The target is bacterial translation initiation factor IF-3.

Target sequence: MAQFTRVNYKIRVPQVRVLDSNGNMLGVMQTREAQHLADSRGLDLVEITPNAVPPVCKIMDYGKFKYEESIRAKQARKSQKVQKVKEIKFHPGTDTNDFNYKLNQIRDFIKDGCKVKLTLQYRGRENAHRELGEDVINRVLEELKDECFVEQAPKTLGRILGALIGPPRKNAPKPPRPPAPSKDDATGGGIRITVN

Starting nanobody, numbered sequentially along the chain: QVQLVESGGGLVQAGDSLRLACAASGITSRINVMGWFRQAPGKEREYIARIRTKDGDTYYADSVKGRYTISRDNAKNTAYLQMNSLKPEDTANYYCAAKRFYVTNNSSDFYDYWGQGTQVTVSS

Predicted starting complex, target first:
């Protein structure tokens, strides 16, 4: 809502609901009273919920807020460059050397923070033996079970078996003291709730 | 292509044991994992246990560890759930499920095939 935020004298409604800089409700008051209150605190009156009745405003340092939002947006754009998806193609008859080469490519992409789309296309007689392609994809998943996270379960659409894997989930939701052999990744309950 | 049929449910007393069976038919060579879920009235479906068909590797939910045992007869394509020391809170509809792919996530979204369920009722 960056470009259309009303601040101070641009707020023309007669009454507003006001929050202080800490988010505490100060109540409904005339817009002039809210402006005077913001001015007396050396702050701005900022309309945060224009569609509410009455609109909700917050008393805050708007210049500082805009500056901090600019910095966060710049940082977010930089981190987006790490979210690449690479594709690695397999065949039902992939031999051991080709399989190991591709497995190492997947590992490198995962280390670089990429997601990897695994794809396998059935051709000709292969379509009658779909279990062979499933075995190849299963072998990838078994080899990488401790090194990746399955983002999308393997599914067949037409003659293409596809799956999506990515970097392992971070330490935070590791089950407490996991049993040695099997790791069920946690459901992903977020610790950073303010980040959607 | 794969069909799962549960059996062995019924009414039992607290402290009793019960053995559920899940028979798989169709293209069973595609099954990599067999597992059990349950759903009590008014609650969400709960994962219980799974067994990997290739090597018999098992994993159990904490709620049933020590009381339930999952096993498989590969020749019959049948998985079993032995439930011991049953409690009234074990009352639920029990579902067999299977996946084509070994994925460590036990979410129901990763299971490809489902049975119709068999009711287990444990009276106090």

All structures and binding changes here come from computational predictions, and none has been measured.

## Mutant 1

R30Y+R100Y ranks worse than the starting design. Both arginines, in CDR1 and CDR3, form salt bridges with E134 on a target helix. Tyrosine cannot supply that charge, which may explain why the mutant has no reliable pose.

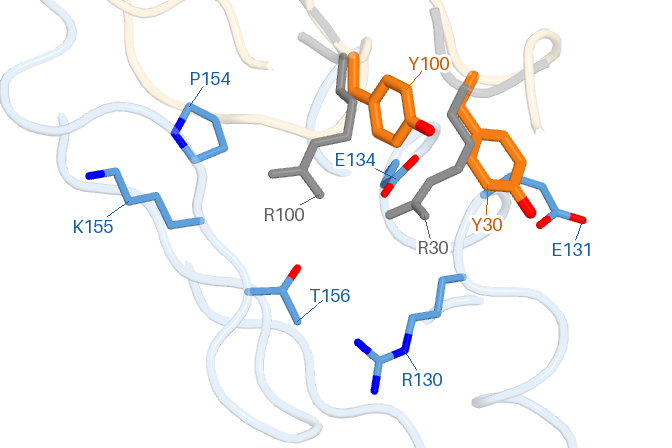
R30Y+R100Y on the earlier pose near target E131 and E134, with old side chains gray, new ones orange and target residues blue. Each close-up shows one of several predicted models, with close polar atoms joined by dashes; only those that persist from model to model count as bonds in the text.

## Mutant 2

With V103I+N105Q, predicted affinity increases greatly. In CDR3, I103 keeps valine's contact with target V150 and also reaches L141, as does binder F101. N105 had no stable partner, whereas the longer Q105 lies against the target strand at F149 and V150 and hydrogen-bonds to the V150 backbone. Extra reach may help at either position. This becomes the running best.

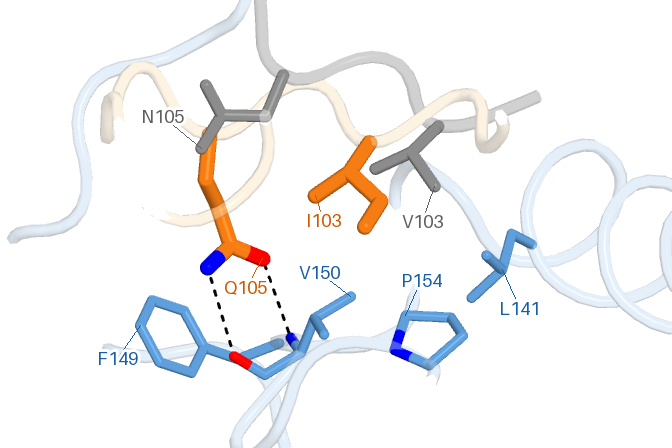
V103I+N105Q beside target L141, F149 and V150.

## Mutant 3

R30G+T58G+Y59G+Y102F is predicted to be neutral and is not kept. In a different pose, G30 loses the salt bridge to target E134. F102 retains its backbone hydrogen bond to target N138 and its contact with E142, but leaves K145. CDR2 positions 58 and 59 had no stable contacts to lose. The R30 bridge seems dispensable here, unless other changes compensate.

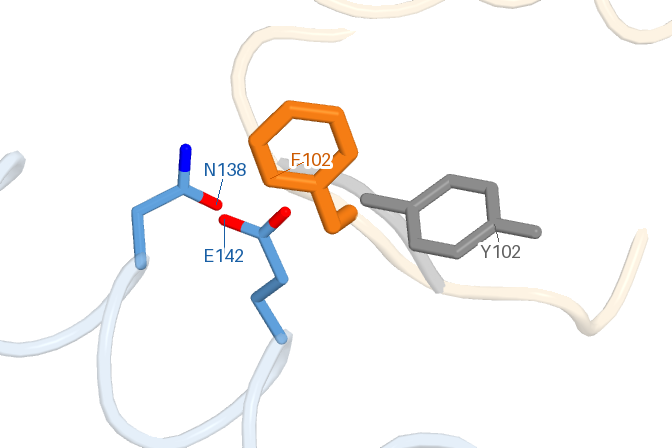
Y102F beside target N138 and E142, with the old binder overlaid on the new pose.

## Mutant 4

N32Q+D57S+F101W+Y110 substitution F110Y scores above the running best and replaces it. The pose shifts, and the new Y110 hydroxyl offers a donor for its hydrogen bond to the target V150 backbone. W101 covers much the same largely nonpolar patch as phenylalanine, including target I137, P154 and L161, but not L141. In CDR1, Q32 rests against target N138, which asparagine only grazed, while position 57 stays free. No mutation can be credited alone.

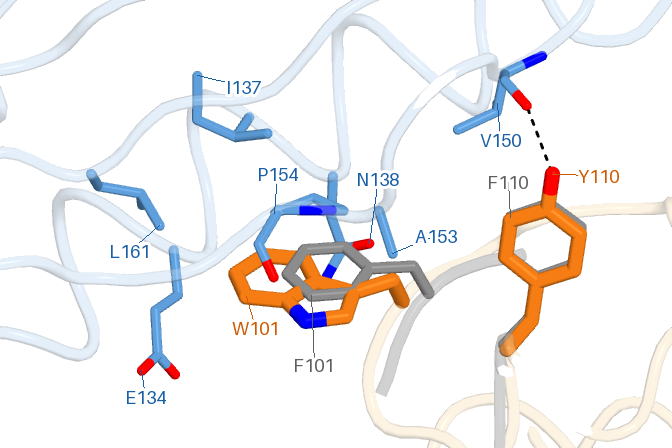
F101W+F110Y near target I137, V150, P154 and L161, with the old binder overlaid on the new pose.

## Mutant 5

T104N+Q105A is predicted to be highly damaging. Position 104 only brushes target K145 before and after. Alanine at 105 gives up the contacts with target F149 and V150, including the hydrogen bond, and the pose changes. That loss is the likelier cause.

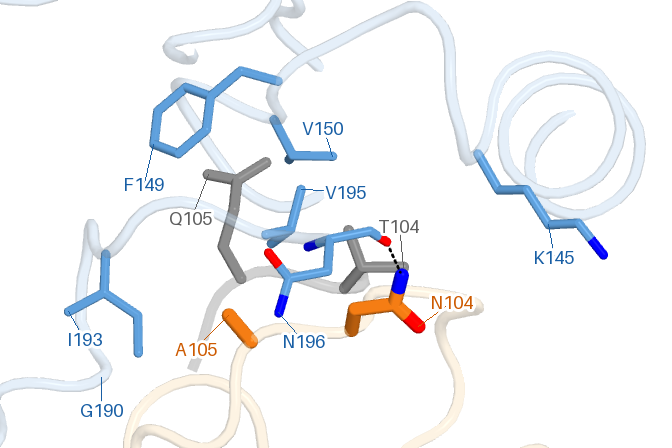
T104N+Q105A near target K145, F149 and V150.

## Mutant 6

K54Y+Y59T+I103Y+D109Y ranks far worse, with no dependable pose. It removes the salt bridge from CDR2 K54 to target E142 and puts a bulky ring where I103 meets target V150 and A153. Either could hurt, while positions 59 and 109 had little or no contact.

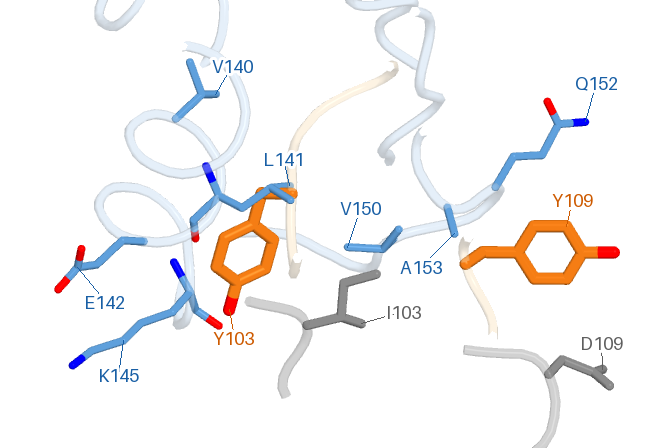
I103Y+D109Y on the earlier pose near target L141, K145 and V150.

## Mutant 7

Predicted affinity decreases sharply for R100G+Y102F+I103L+D109E, and no pose is trustworthy. Glycine removes R100's salt bridge to target E134 and may loosen the backbone that bonds to N138. Leucine may also fit target V150 and A153 less well than isoleucine. Y102F appeared in a neutral mutant and D109 had no stable partner, so those mutations are weaker suspects.

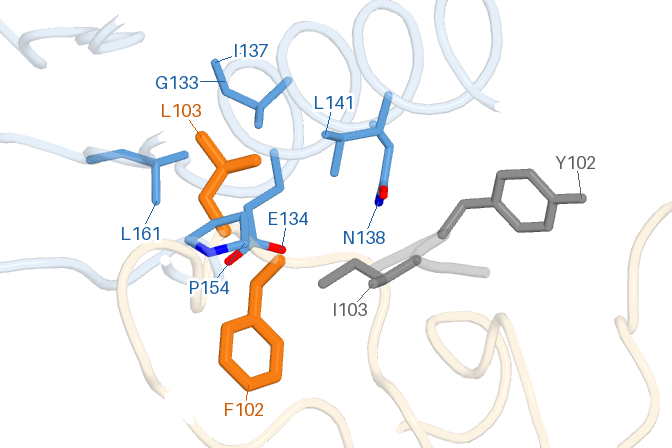
Y102F+I103L on the earlier pose near target N138, L141 and P154.

## Mutant 8

R30E+R100Y+I103V scores far below the running best and cannot be placed with confidence. R30 was pairing with target E134 and D135, and R100 with E134. Replacing both and adding a negative charge beside this acidic helix probably works against docking. Valine at 103 was compatible with the starting pose.

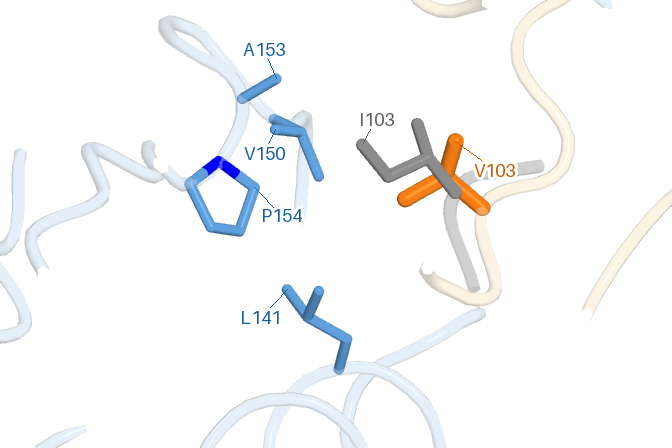
I103V on the earlier pose near target L141, V150 and A153.

## Mutant 9

Y59R+D109N is predicted to be strongly deleterious, leaving the pose uncertain. Y59 only skimmed target T194 and D109 had no lasting contact, so the contacts do not explain the result.

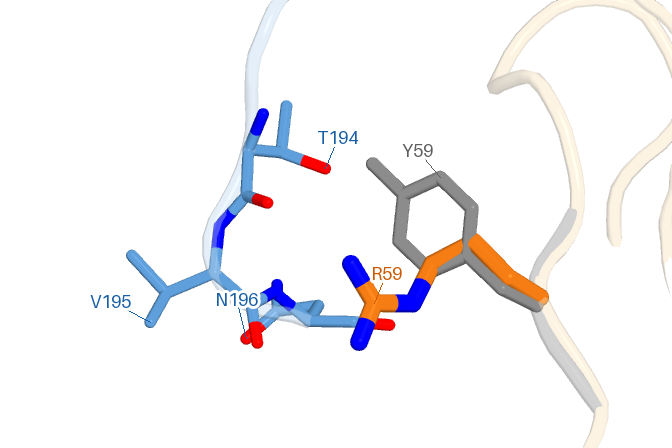
Y59R on the earlier pose near target T194, V195 and N196.

## Mutant 10

For R52M+I103K, predicted affinity decreases steeply and no reliable pose emerges. Methionine ends the salt bridge from CDR2 R52 to target E142, though it also removes a like charge near K145. Lysine brings a charge to nonpolar target V150 and A153, which is probably costly.

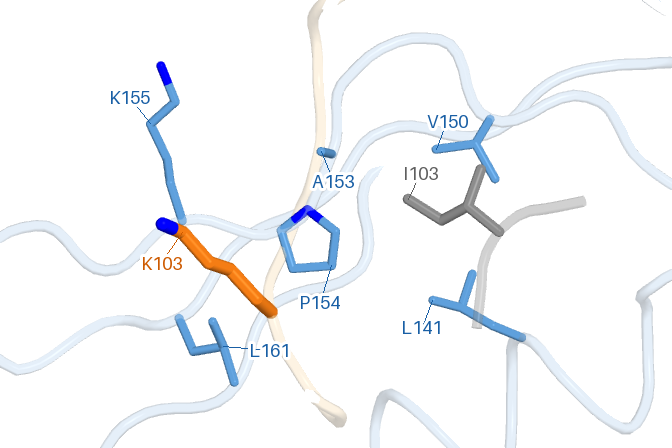
I103K on the earlier pose near target L141, V150 and A153.

## Mutant 11

Q105I+S107H ranks much worse. I105 still touches target F149 but trades V150 for P175 and P176, and the previously free position 107 now grazes P175. As the pose shifts, binder Y110 also loses its bond to the target V150 backbone. New nonpolar contacts apparently fail to replace the hydrogen bonds from Q105 and Y110.

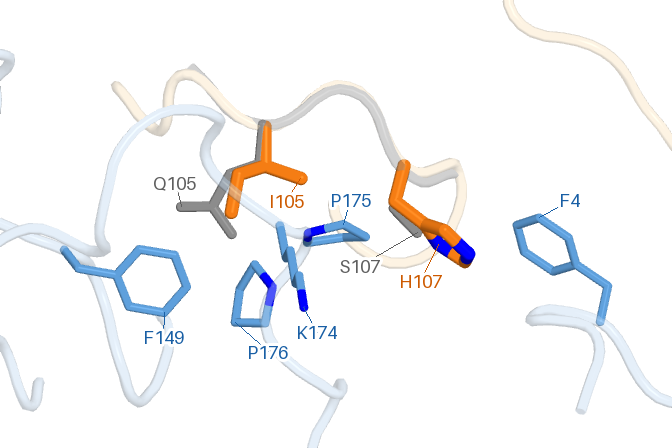
Q105I+S107H near target F149, P175 and P176, with the old binder overlaid on the new pose.

## Mutant 12

Y59K+Q105W scores well below the running best, without a dependable pose. Tryptophan may be too large to copy glutamine's fit against target F149 and V150. Y59 had little contact, but its mutation could also contribute.

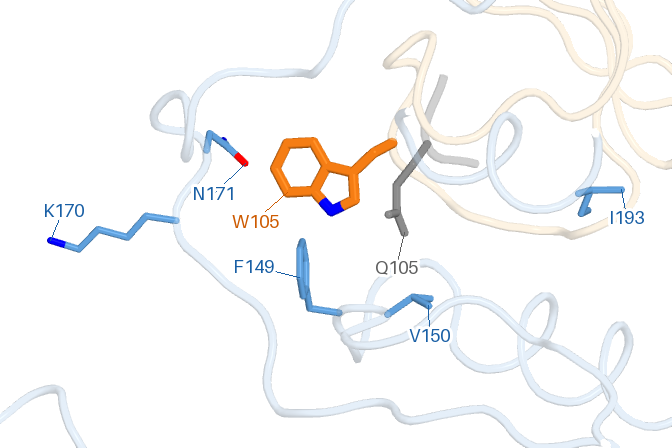
Q105W near target F149 and V150.

## Mutant 13

Y102I+N106D+D109E is predicted to be beneficial and becomes the running best. I102 keeps the backbone hydrogen bond to target N138, which needs no ring, and now nestles against N138 as well as E142, leaving K145. Position 106 loses a faint contact with target T194, and E109 brushes P176 and R177. In the shifted pose, binder Y110 also rests on target V150, while binder K54 loses its bridge to E142. Closer CDR3 packing may account for the gain.

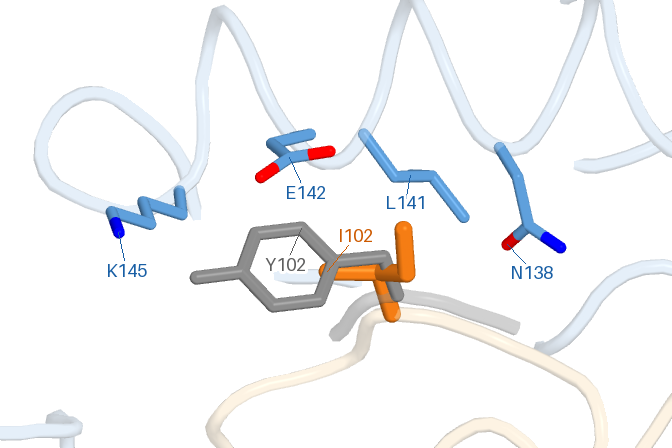
Y102I near target N138, E142 and K145.

## Mutant 14

S57D+T104D+S107Y+Y110A is predicted to be very damaging, and the pose changes. A110 loses tyrosine's hydrogen bond and packing at target V150 and hardly reaches A153. D104 moves from target I193 to K145, close to the like charge of D146. Y107 meets target K174 instead of P176, and position 57 loses a marginal contact. Losing the tyrosine and adding repulsion are both plausible causes.

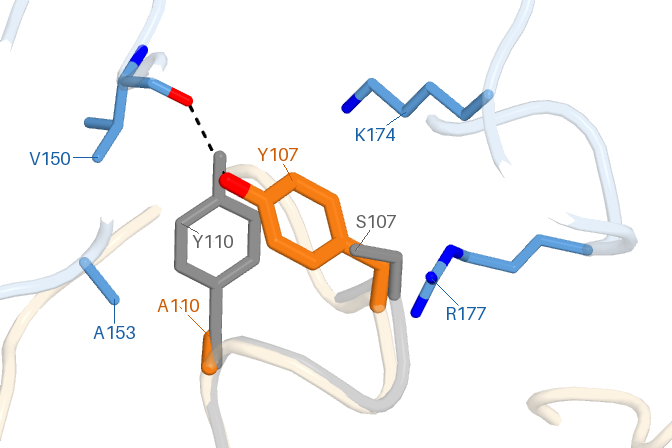
S107Y+Y110A near target V150, A153 and K174, with the old binder overlaid on the new pose.

## Mutant 15

S57R+Y59M+D106Q+Y110Q ranks far worse. Although polar, Q110 reproduces neither tyrosine's hydrogen bond nor its packing at target V150. R57 brings positive charge near target K145, and the shifted pose breaks binder R30's bridge to target D135. Positions 59 and 106 remain unengaged. The missing ring is again a suspect, as is repulsion.

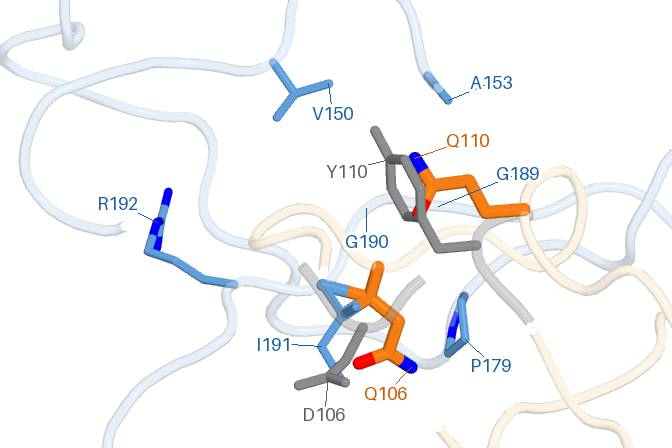
D106Q+Y110Q with target V150, A153 and I191 nearby.

## What the target favors

The best design is mutant 13, which combines the mutations of mutants 2, 4 and 13. It ranks far better than the start and has a confidently predicted interface.

Final sequence: QVQLVESGGGLVQAGDSLRLACAASGITSRIQVMGWFRQAPGKEREYIARIRTKDGSTYYADSVKGRYTISRDNAKNTAYLQMNSLKPEDTANYYCAAKRWIITQDSSEYYDYWGQGTQVTVSS

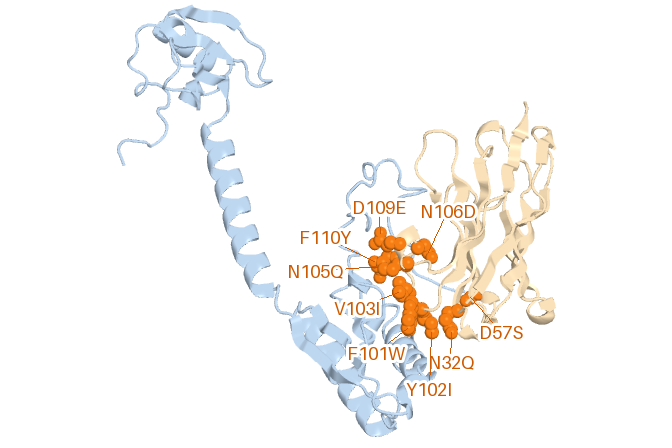
The final complex, with the target pale blue, the binder pale orange and side chains that differ from the start as orange spheres.

The predictions favor positive charge facing the target's acidic helix: binder R100 at E134, R52 at E142 and, less critically, R30 at E134 and D135. CDR3 carries most of the remaining interface. It favors an aromatic at 101 over target I137, P154 and L161, and a residue such as isoleucine at 102 whose backbone bonds to target N138. A compact, branched nonpolar residue at 103 suits target V150 and A153. Q105 and Y110 each combine packing with a hydrogen bond to the target V150 backbone.

The predictions disfavor replacing R100, Q105 or Y110, putting bulk or charge at 103, and placing like charges near target E134, K145 or D146. All mutations were tested in groups, so these single-position preferences are inferences.